A binder for this site faces a problem of mixed chemistry. The target, DNA-directed RNA polymerase sigma-70 factor from Flavobacteriia, presents helices on which the acidic E41, E44, D45 and E49 lie close to the nonpolar I22, W26, I48, F51 and F55, with the polar R15, Q18, N19 and E23 along another stretch. Charged groups need water or a partner, whereas nonpolar ones favor burial, and one small protein has to accommodate both.

The target sequence is: MTLENIILEAKKGKRNAQNAVIEVLWNKVYHYVYNKIRNEEEAEDIAIETFTKVFTKLKLYNEDFDFTTWVISIAHNTMIDHIRKSSKLNISIDDGRNLLEILEDHPSPEEHLILKQDNDTLIKAIAKLREPYQRIIELRYIEDKTYKEIAEELNLSLPNVKVRLLRAKQLLTEVMQNNI

The starting binder, 64 residues long, is: MKKKLKKKYKEYIVILLKLLGELQPILQFLAENGGISSEEAEKIIKEAKRIIRYYIRQWRYSQQ

This is the structural model for those sequences.
């Protein structure tokens, strides 16, 4: 069966399809993590946690973007959390940054694809907001305007800009959760 | 017989992964609210992962 059919059946809870997800993706996830962590048991533990999250969050997966990339995104974030939990890393590099800071600053090629797909989903979600909230989100995150610039453009006080932007972000999150 | 064993290992892996995903937030809640210590919660999670790792390794061996 195709990966697309396996995913559809796995979302329905079909056990054979969920077994197939492990069979198809375990090695890819394990090797992604191992290439960065270089410890077999830790890479296995991170991969285990990754698939725990995949099956818990499978209903949230949006079929509009690549499933393998979605799973690798979860693996990456799980790896970061693992490193952070064990972050007794005192290894300074020349600019004073540690390994965790470097990994968080440089998304993987797979995470880059997820960010691109999330951006398209974000644009669609912004378009679904009511106009006062759509406009302030566009000014802030698309046009990169400061709070002061937004206040001047929308003829609002700074406190009102902050309150409206907070509300717009909350509504945007709700729309994105319903569509992803 | 080996095919049935391979299928059982994969089924156990999926079942245990789903159970661990449900167990972790419960253990975290209990640890935060004094139901168990944080050390006890971590030990339970570590043991669950060890069991899952055993079945993953058995599944991988059965593919050789």

None of these binders has been made or tested, and every structure and outcome is computed. The binder meets the target with two helices, the first carrying positions such as 10 to 24 and the second positions such as 49 to 60. Mutations are always in the binder. Each round is compared with the parent sequence, the best design so far, and its mutations are dropped unless it becomes the new parent.

What happens in the first round, E11->Q/I52->V, given that E11 rests against target R15 and I52 against target I48? Predicted binding is weaker. Q11 only grazes target N19, while V52 still reaches I48. Losing a negative charge near an arginine or shortening a nonpolar contact could each be responsible.

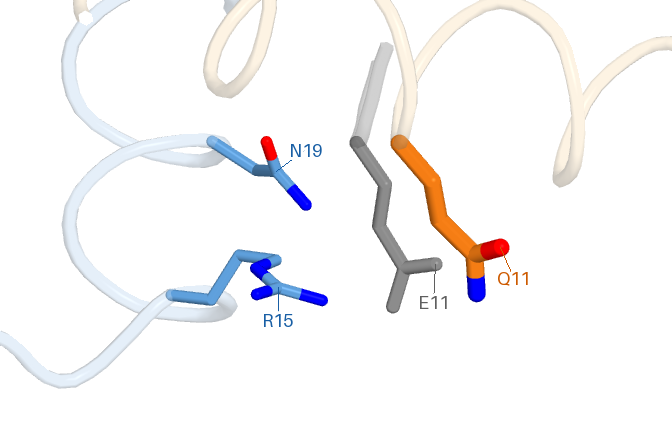
E11->Q is shown with target R15 and N19, with the old side chain in gray, the new one in orange and target residues in blue. Here and below, any dashes link polar atoms that lie close in one sampled model; only those that persist from model to model count as bonds in the text.

Binder K49 forms a salt bridge with target E49, so what does K49->I do? Predicted affinity rises, and this design becomes the parent sequence. I49 lies against target D45, I48 and E49, and binder R57 gains a salt bridge to target E41. An exposed ion pair is often worth little because water competes for both charges, so a branched hydrocarbon that covers I48 and the carbon portions of the acidic side chains probably offers more.

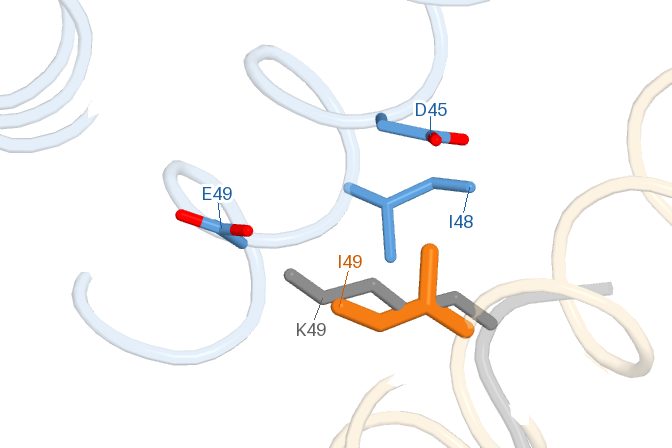
K49->I is shown with target D45, I48 and E49.

How does G21->N/I56->L fare, when G21 sits at the edge of contact with target T52 and T56, and I56 touches target W26 and I48? It is predicted to be very harmful. The binder can no longer be placed reliably, so no new contacts can be read. Asparagine may not fit where glycine sat, or leucine's different branching may suit the nonpolar patch poorly.

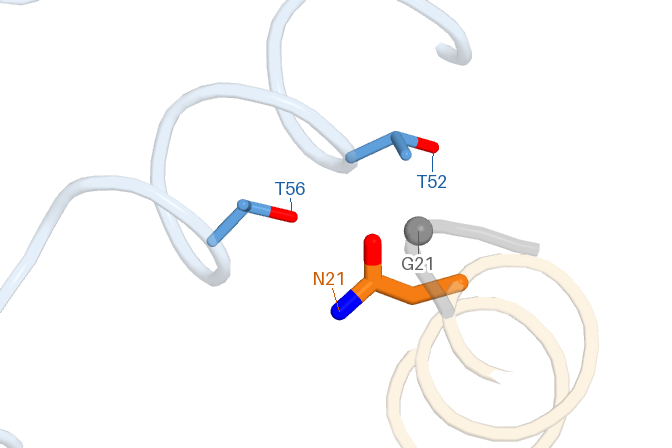
G21->N, overlaid on the parent's pose, is shown with target T52 and T56.

What follows from E11->D/L17->S/R53->K/R60->F? In the parent, E11 brushes target R15 and N19, and L17 nestles among target I22, I48, F51, T52 and F55. R53 forms salt bridges to target E41 and D45, and R60 to E44. The modelled interface deteriorates sharply, leaving no trustworthy arrangement. A small polar serine in so nonpolar a setting is a likely cause, though the changes at the arginines may matter too.

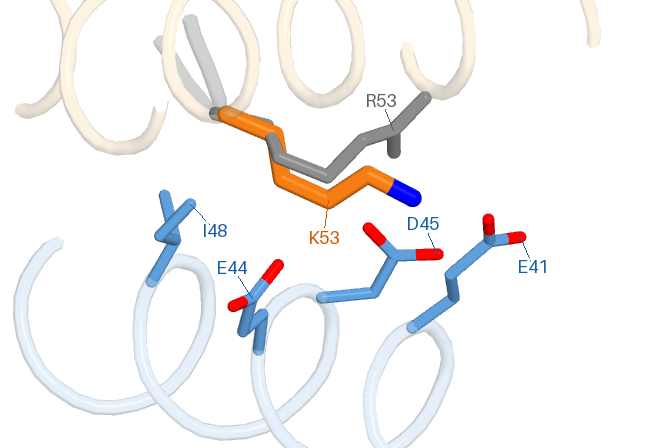
R53->K is shown with target E41, E44, D45 and I48.

And L17->M/F29->Y/A41->G/R50->K, where L17 occupies that nonpolar patch and the other three make no lasting contact with the target? Predicted binding is about the same, and the parent stays. M17 keeps target I22, I48, F51 and F55 but not T52, and binder R57 lies less closely against target E44. The other three positions remain out of contact. A flexible hydrophobic chain seems able to stand in for leucine.

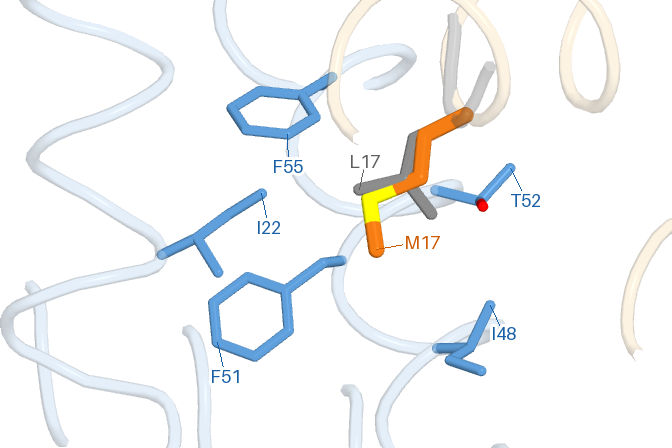
L17->M is shown with target I22, I48, F51, T52 and F55.

L20 leans on target T52, and R60 pairs with target E44. What is the effect of L20->E/R60->Y? Predicted affinity falls steeply, and the binder's position becomes uncertain. Both mutations make the binder more negative opposite an acidic surface, and the first also removes a nonpolar contact, which together may explain the loss.

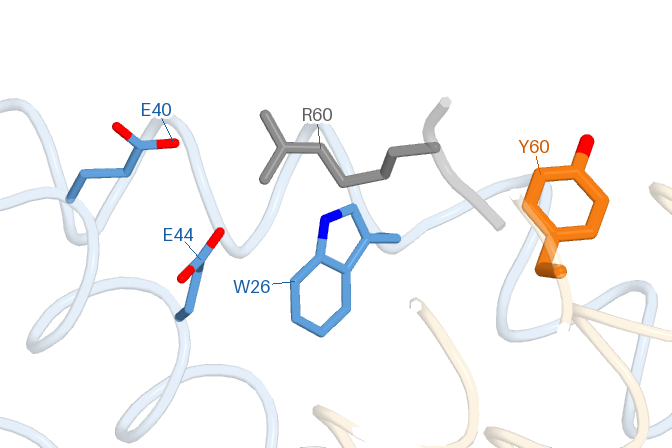
R60->Y, overlaid on the parent's pose, is shown with target W26, E40 and E44.

What comes of K10->R/R53->Q, with K10 bridging to target E23 and R53 to target E41 and D45? Predicted binding is much weaker. R10 keeps the bridge to E23 and touches target N19, and binder K6 also pairs with E23. Q53 hydrogen bonds to D45 and touches target I48, but has no charge for salt bridges. Binder I49 and R57 also lose close contact with target E49 and E44, respectively. Since position 10 keeps its partner, neutralizing position 53 is the likelier cause.

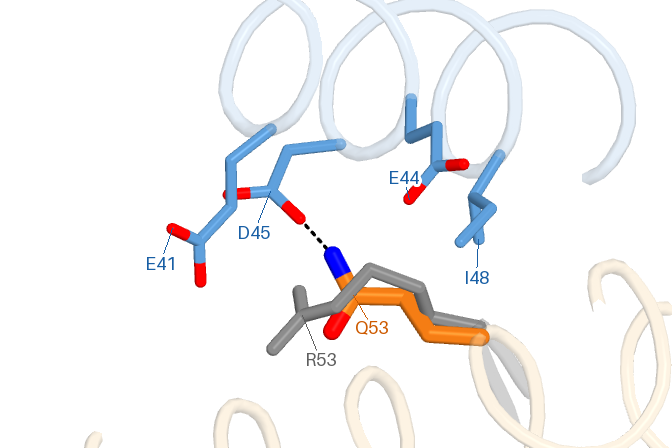
R53->Q is shown with target E41, E44, D45 and I48.

How about I49->K/R53->Y/R57->D/R60->M? I49 covers target D45, I48 and E49, while the three arginines share salt bridges to target E41, E44 and D45. This round is predicted to be very harmful. K49 regains its bridge to E49, Y53 touches target W26 and I48 and hydrogen bonds to E44, and M60 reaches W26. D57 has no steady partner. Elsewhere, binder Q24 hydrogen bonds to E49 and binder W59 loses W26. The new contacts apparently cannot make up for stripping positive charge from opposite the acidic cluster.

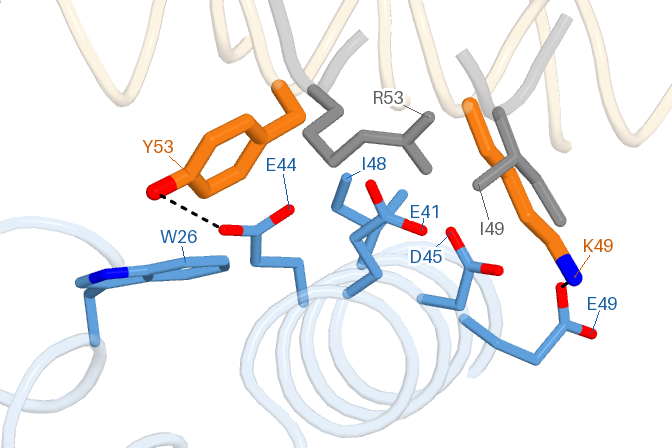
R53->Y and I49->K are shown with target W26, E41, E44, D45, I48 and E49.

Q24 makes only glancing contact with target T52, so what does Q24->M do? It is predicted to be harmless but no real help, and the parent stays. M24 is just as marginal against T52, although binder R60 picks up a hydrogen bond to target N27. This position seems too peripheral for the swap to matter.

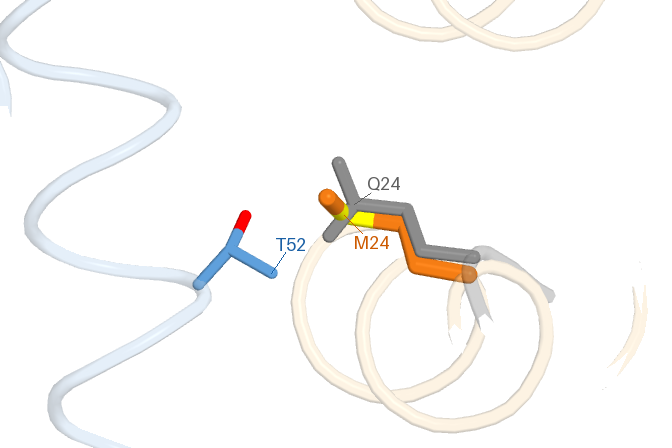
Q24->M is shown with target T52.

What results from V14->L/I49->M/I56->R/R60->A? V14 touches target Q18 and N19, I49 covers target D45, I48 and E49, I56 meets target W26 and I48, and R60 pairs with target E44. Predicted affinity falls. L14 adds target R15 and F55, but M49 loses E49, R56 loses I48 and A60 has no lasting contact. Binder L17 also slips off F55, and binder R57 loses its bridge to target E41 and its close fit to E44. These scattered losses plausibly outweigh the extra reach at position 14.

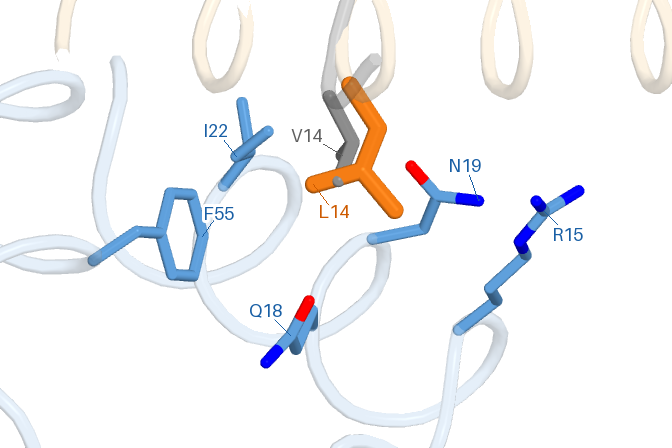
V14->L is shown with target R15, Q18, N19, I22 and F55.

Where does I15->L/L17->Y/L20->H/R57->E lead? I15 touches target R15, L17 fills the patch around target F51 and F55, L20 meets target T52, and R57 bridges to target E41 and E44. The modelled interface deteriorates badly, with no dependable placement of the binder. Tyrosine may be too bulky at position 17, and a glutamate at 57 would be expected to repel the acids that arginine attracted.

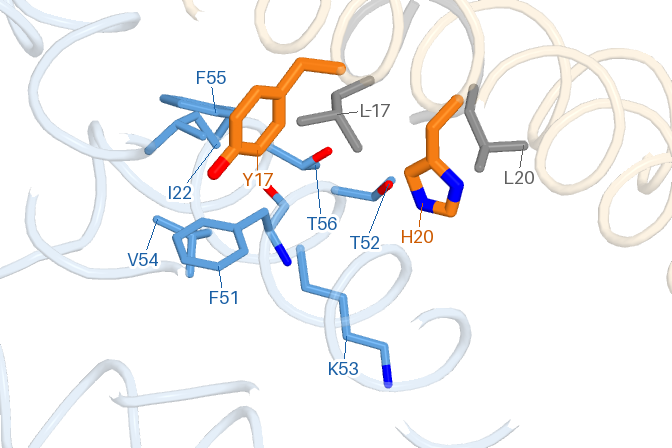
L17->Y and L20->H, overlaid on the parent's pose, are shown with target I22, F51, T52, F55 and their neighbors.

What does I52->L do, at a position that contacts target I48? Predicted binding is weaker. L52 still touches I48, but binder R57 loses its bridge to target E41. The two side chains are isomers, so shape is the likely issue, though the contacts do not show how it would affect R57.

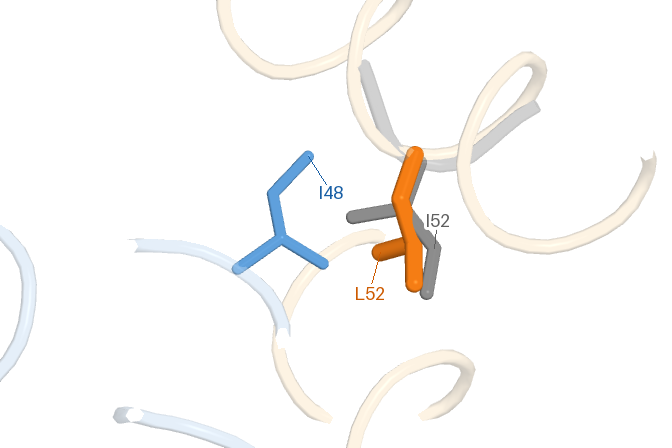
I52->L is shown with target I48.

E11 skims target R15 and N19, and L20 rests on target T52. How does E11->Y/L20->A turn out? The pair is predicted to be harmful. Y11 settles against R15 and binder R60 hydrogen bonds to target N27, but A20 hardly reaches T52 and binder I49 loses target E49. Shrinking position 20 may cost more than the aromatic ring brings.

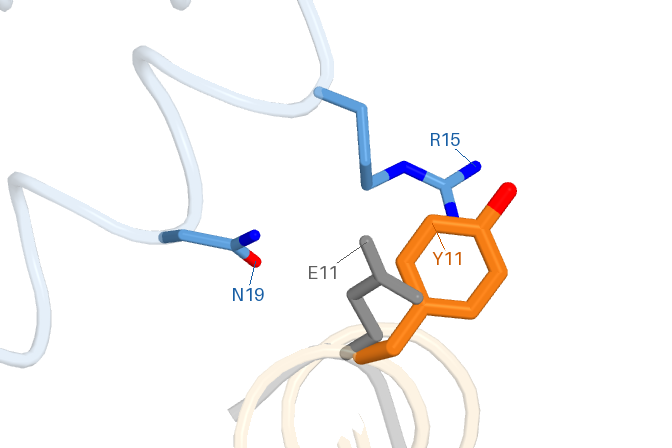
E11->Y is shown with target R15 and N19.

What of I52->E/R57->H, where I52 touches target I48 and R57 bridges to target E41 and E44? Predicted affinity drops a long way. E52 still meets I48, setting a charge against hydrocarbon near the target's acids. H57 touches and hydrogen bonds to E44, but this shorter, mostly neutral side chain makes no salt bridge. Both changes probably contribute.

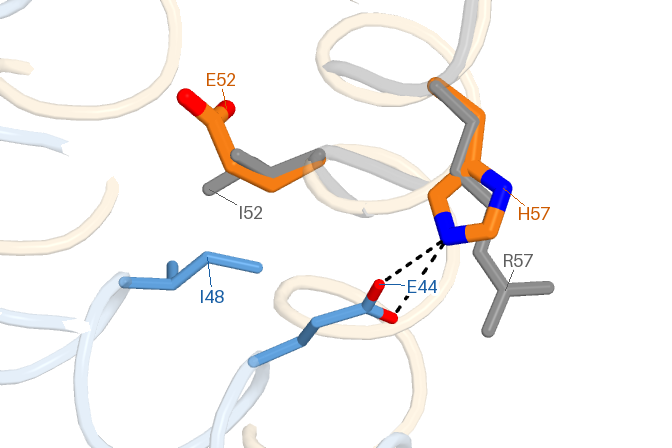
R57->H and I52->E are shown with target E44 and I48, with the parent overlaid on the new pose.

G21 lies just within reach of target T52 and T56, and R53 pairs with target E41 and D45. What happens with G21->L/R53->Y? Predicted binding is far weaker, and the model cannot settle on a position for the binder. The lost charge at 53 is one suspect. Crowding at 21 is another, and would fit the earlier result with asparagine there.

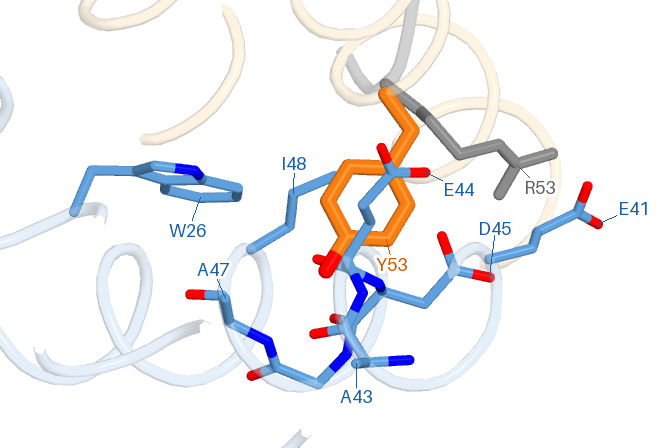
R53->Y, overlaid on the parent's pose, is shown with target W26, E41, E44, D45, I48 and their neighbors.

How does E11->N/I15->T/K18->F/Q24->M fare? E11 skims target R15 and N19, I15 touches R15, K18 hydrogen bonds to target Q18, and Q24 grazes target T52. The modelled interface improves, and all four mutations pass into the new parent. N11 makes a backbone hydrogen bond with R15 and another hydrogen bond to N19, and T15 hydrogen bonds to R15. F18 lies against Q18 and target F55, and binder K7 gains a hydrogen bond to target N16. M24 stays marginal and made little difference alone, so the gain probably comes from some combination of the small polar groups and the new aromatic contact.

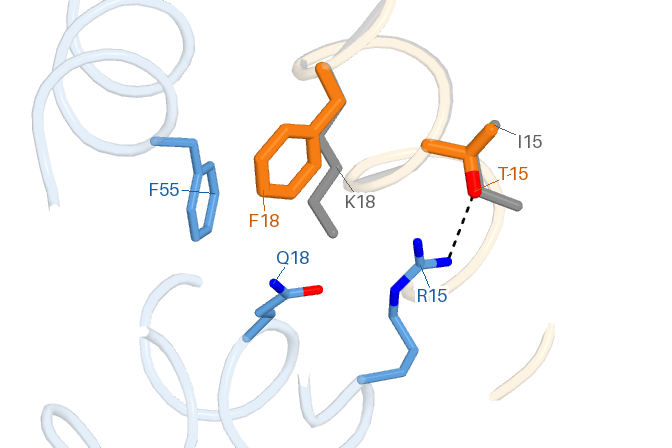
K18->F and I15->T are shown with target R15, Q18 and F55.

What is the effect of V14->A/L20->Q/I56->V/R57->Q? V14 touches target R15, Q18 and N19, L20 meets target T52, I56 meets target W26 and I48, and R57 bridges to target E41 and E44. These mutations are predicted to be very harmful, and no reliable complex emerges. Each removes nonpolar surface or charge from an existing contact, so the damage may be cumulative.

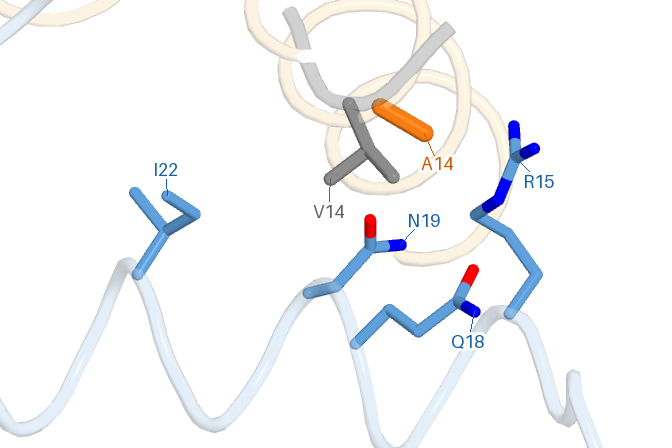
V14->A, overlaid on the parent's pose, is shown with target R15, Q18, N19 and I22.

K6 has no lasting contact with the target, while K10 touches target N19 and bridges to target E23. What does K6->H/K10->G do? Predicted affinity rises, making this the new parent. H6 lies against E23 and hydrogen bonds to it, while G10 only brushes N19. Binder K7 loses its bond to target N16, N11 its backbone bond with target R15, and L17 its contact with target F51. Removing the long lysine may give histidine room to reach E23, but the contacts do not fully explain the gain.

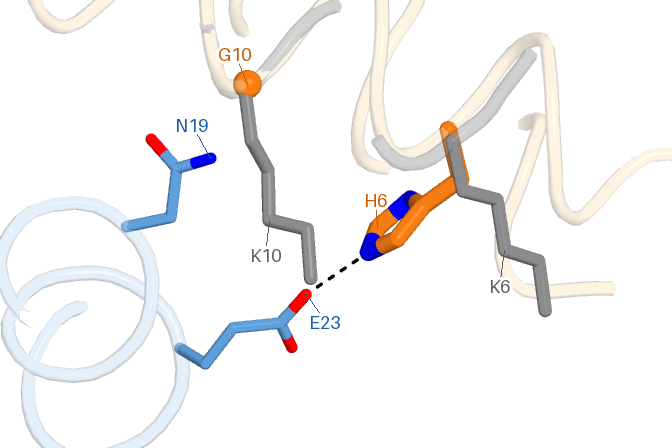
K10->G and K6->H are shown with target N19 and E23.

That design is the best overall, with a confidently modelled interface and much stronger predicted binding than the start. It carries K6->H/K10->G/E11->N/I15->T/K18->F/Q24->M/K49->I.

Its sequence is: MKKKLHKKYGNYIVTLLFLLGELMPILQFLAENGGISSEEAEKIIKEAIRIIRYYIRQWRYSQQ

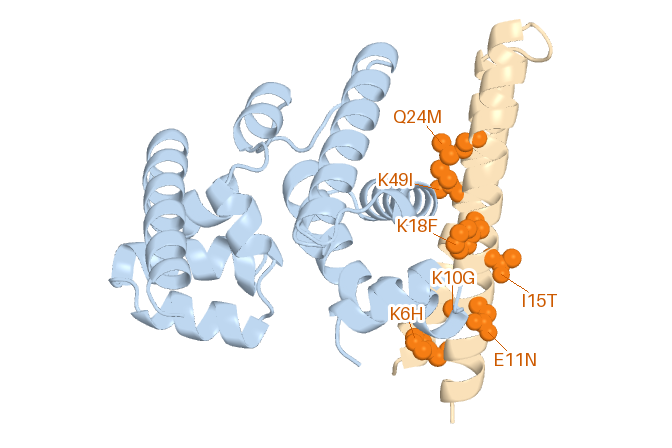
The final complex is shown with the target in pale blue, the binder in pale orange and the side chains that differ from the start as orange spheres.

The predictions favor a binder with a nonpolar middle. Position 17 suits leucine, or methionine, against target I48 and F55, with F18 also reaching F55 and L20 covering target T52. Isoleucines at 49, 52 and 56 surround target I48, while binder I56 and W59 meet target W26. Single mutations support isoleucine over lysine at 49 and over leucine at 52.

Opposite target E41, E44 and D45, the predictions favor arginines at 53, 57 and 60. Every round that replaces one has weaker predicted binding, although none changes an arginine alone. Along target R15, Q18, N19 and E23, they favor compact side chains: V14 for close contact, and H6, N11 and T15 for hydrogen bonds, with binder Q63 also bonding to E23.

The changes to avoid, judging mostly from combined mutations, are removing or reversing the positive charges on the second helix, putting polar or smaller residues in the nonpolar middle, and enlarging G21. The salt bridges to target E49 and E23, by contrast, can be given up in designs whose predicted binding is stronger.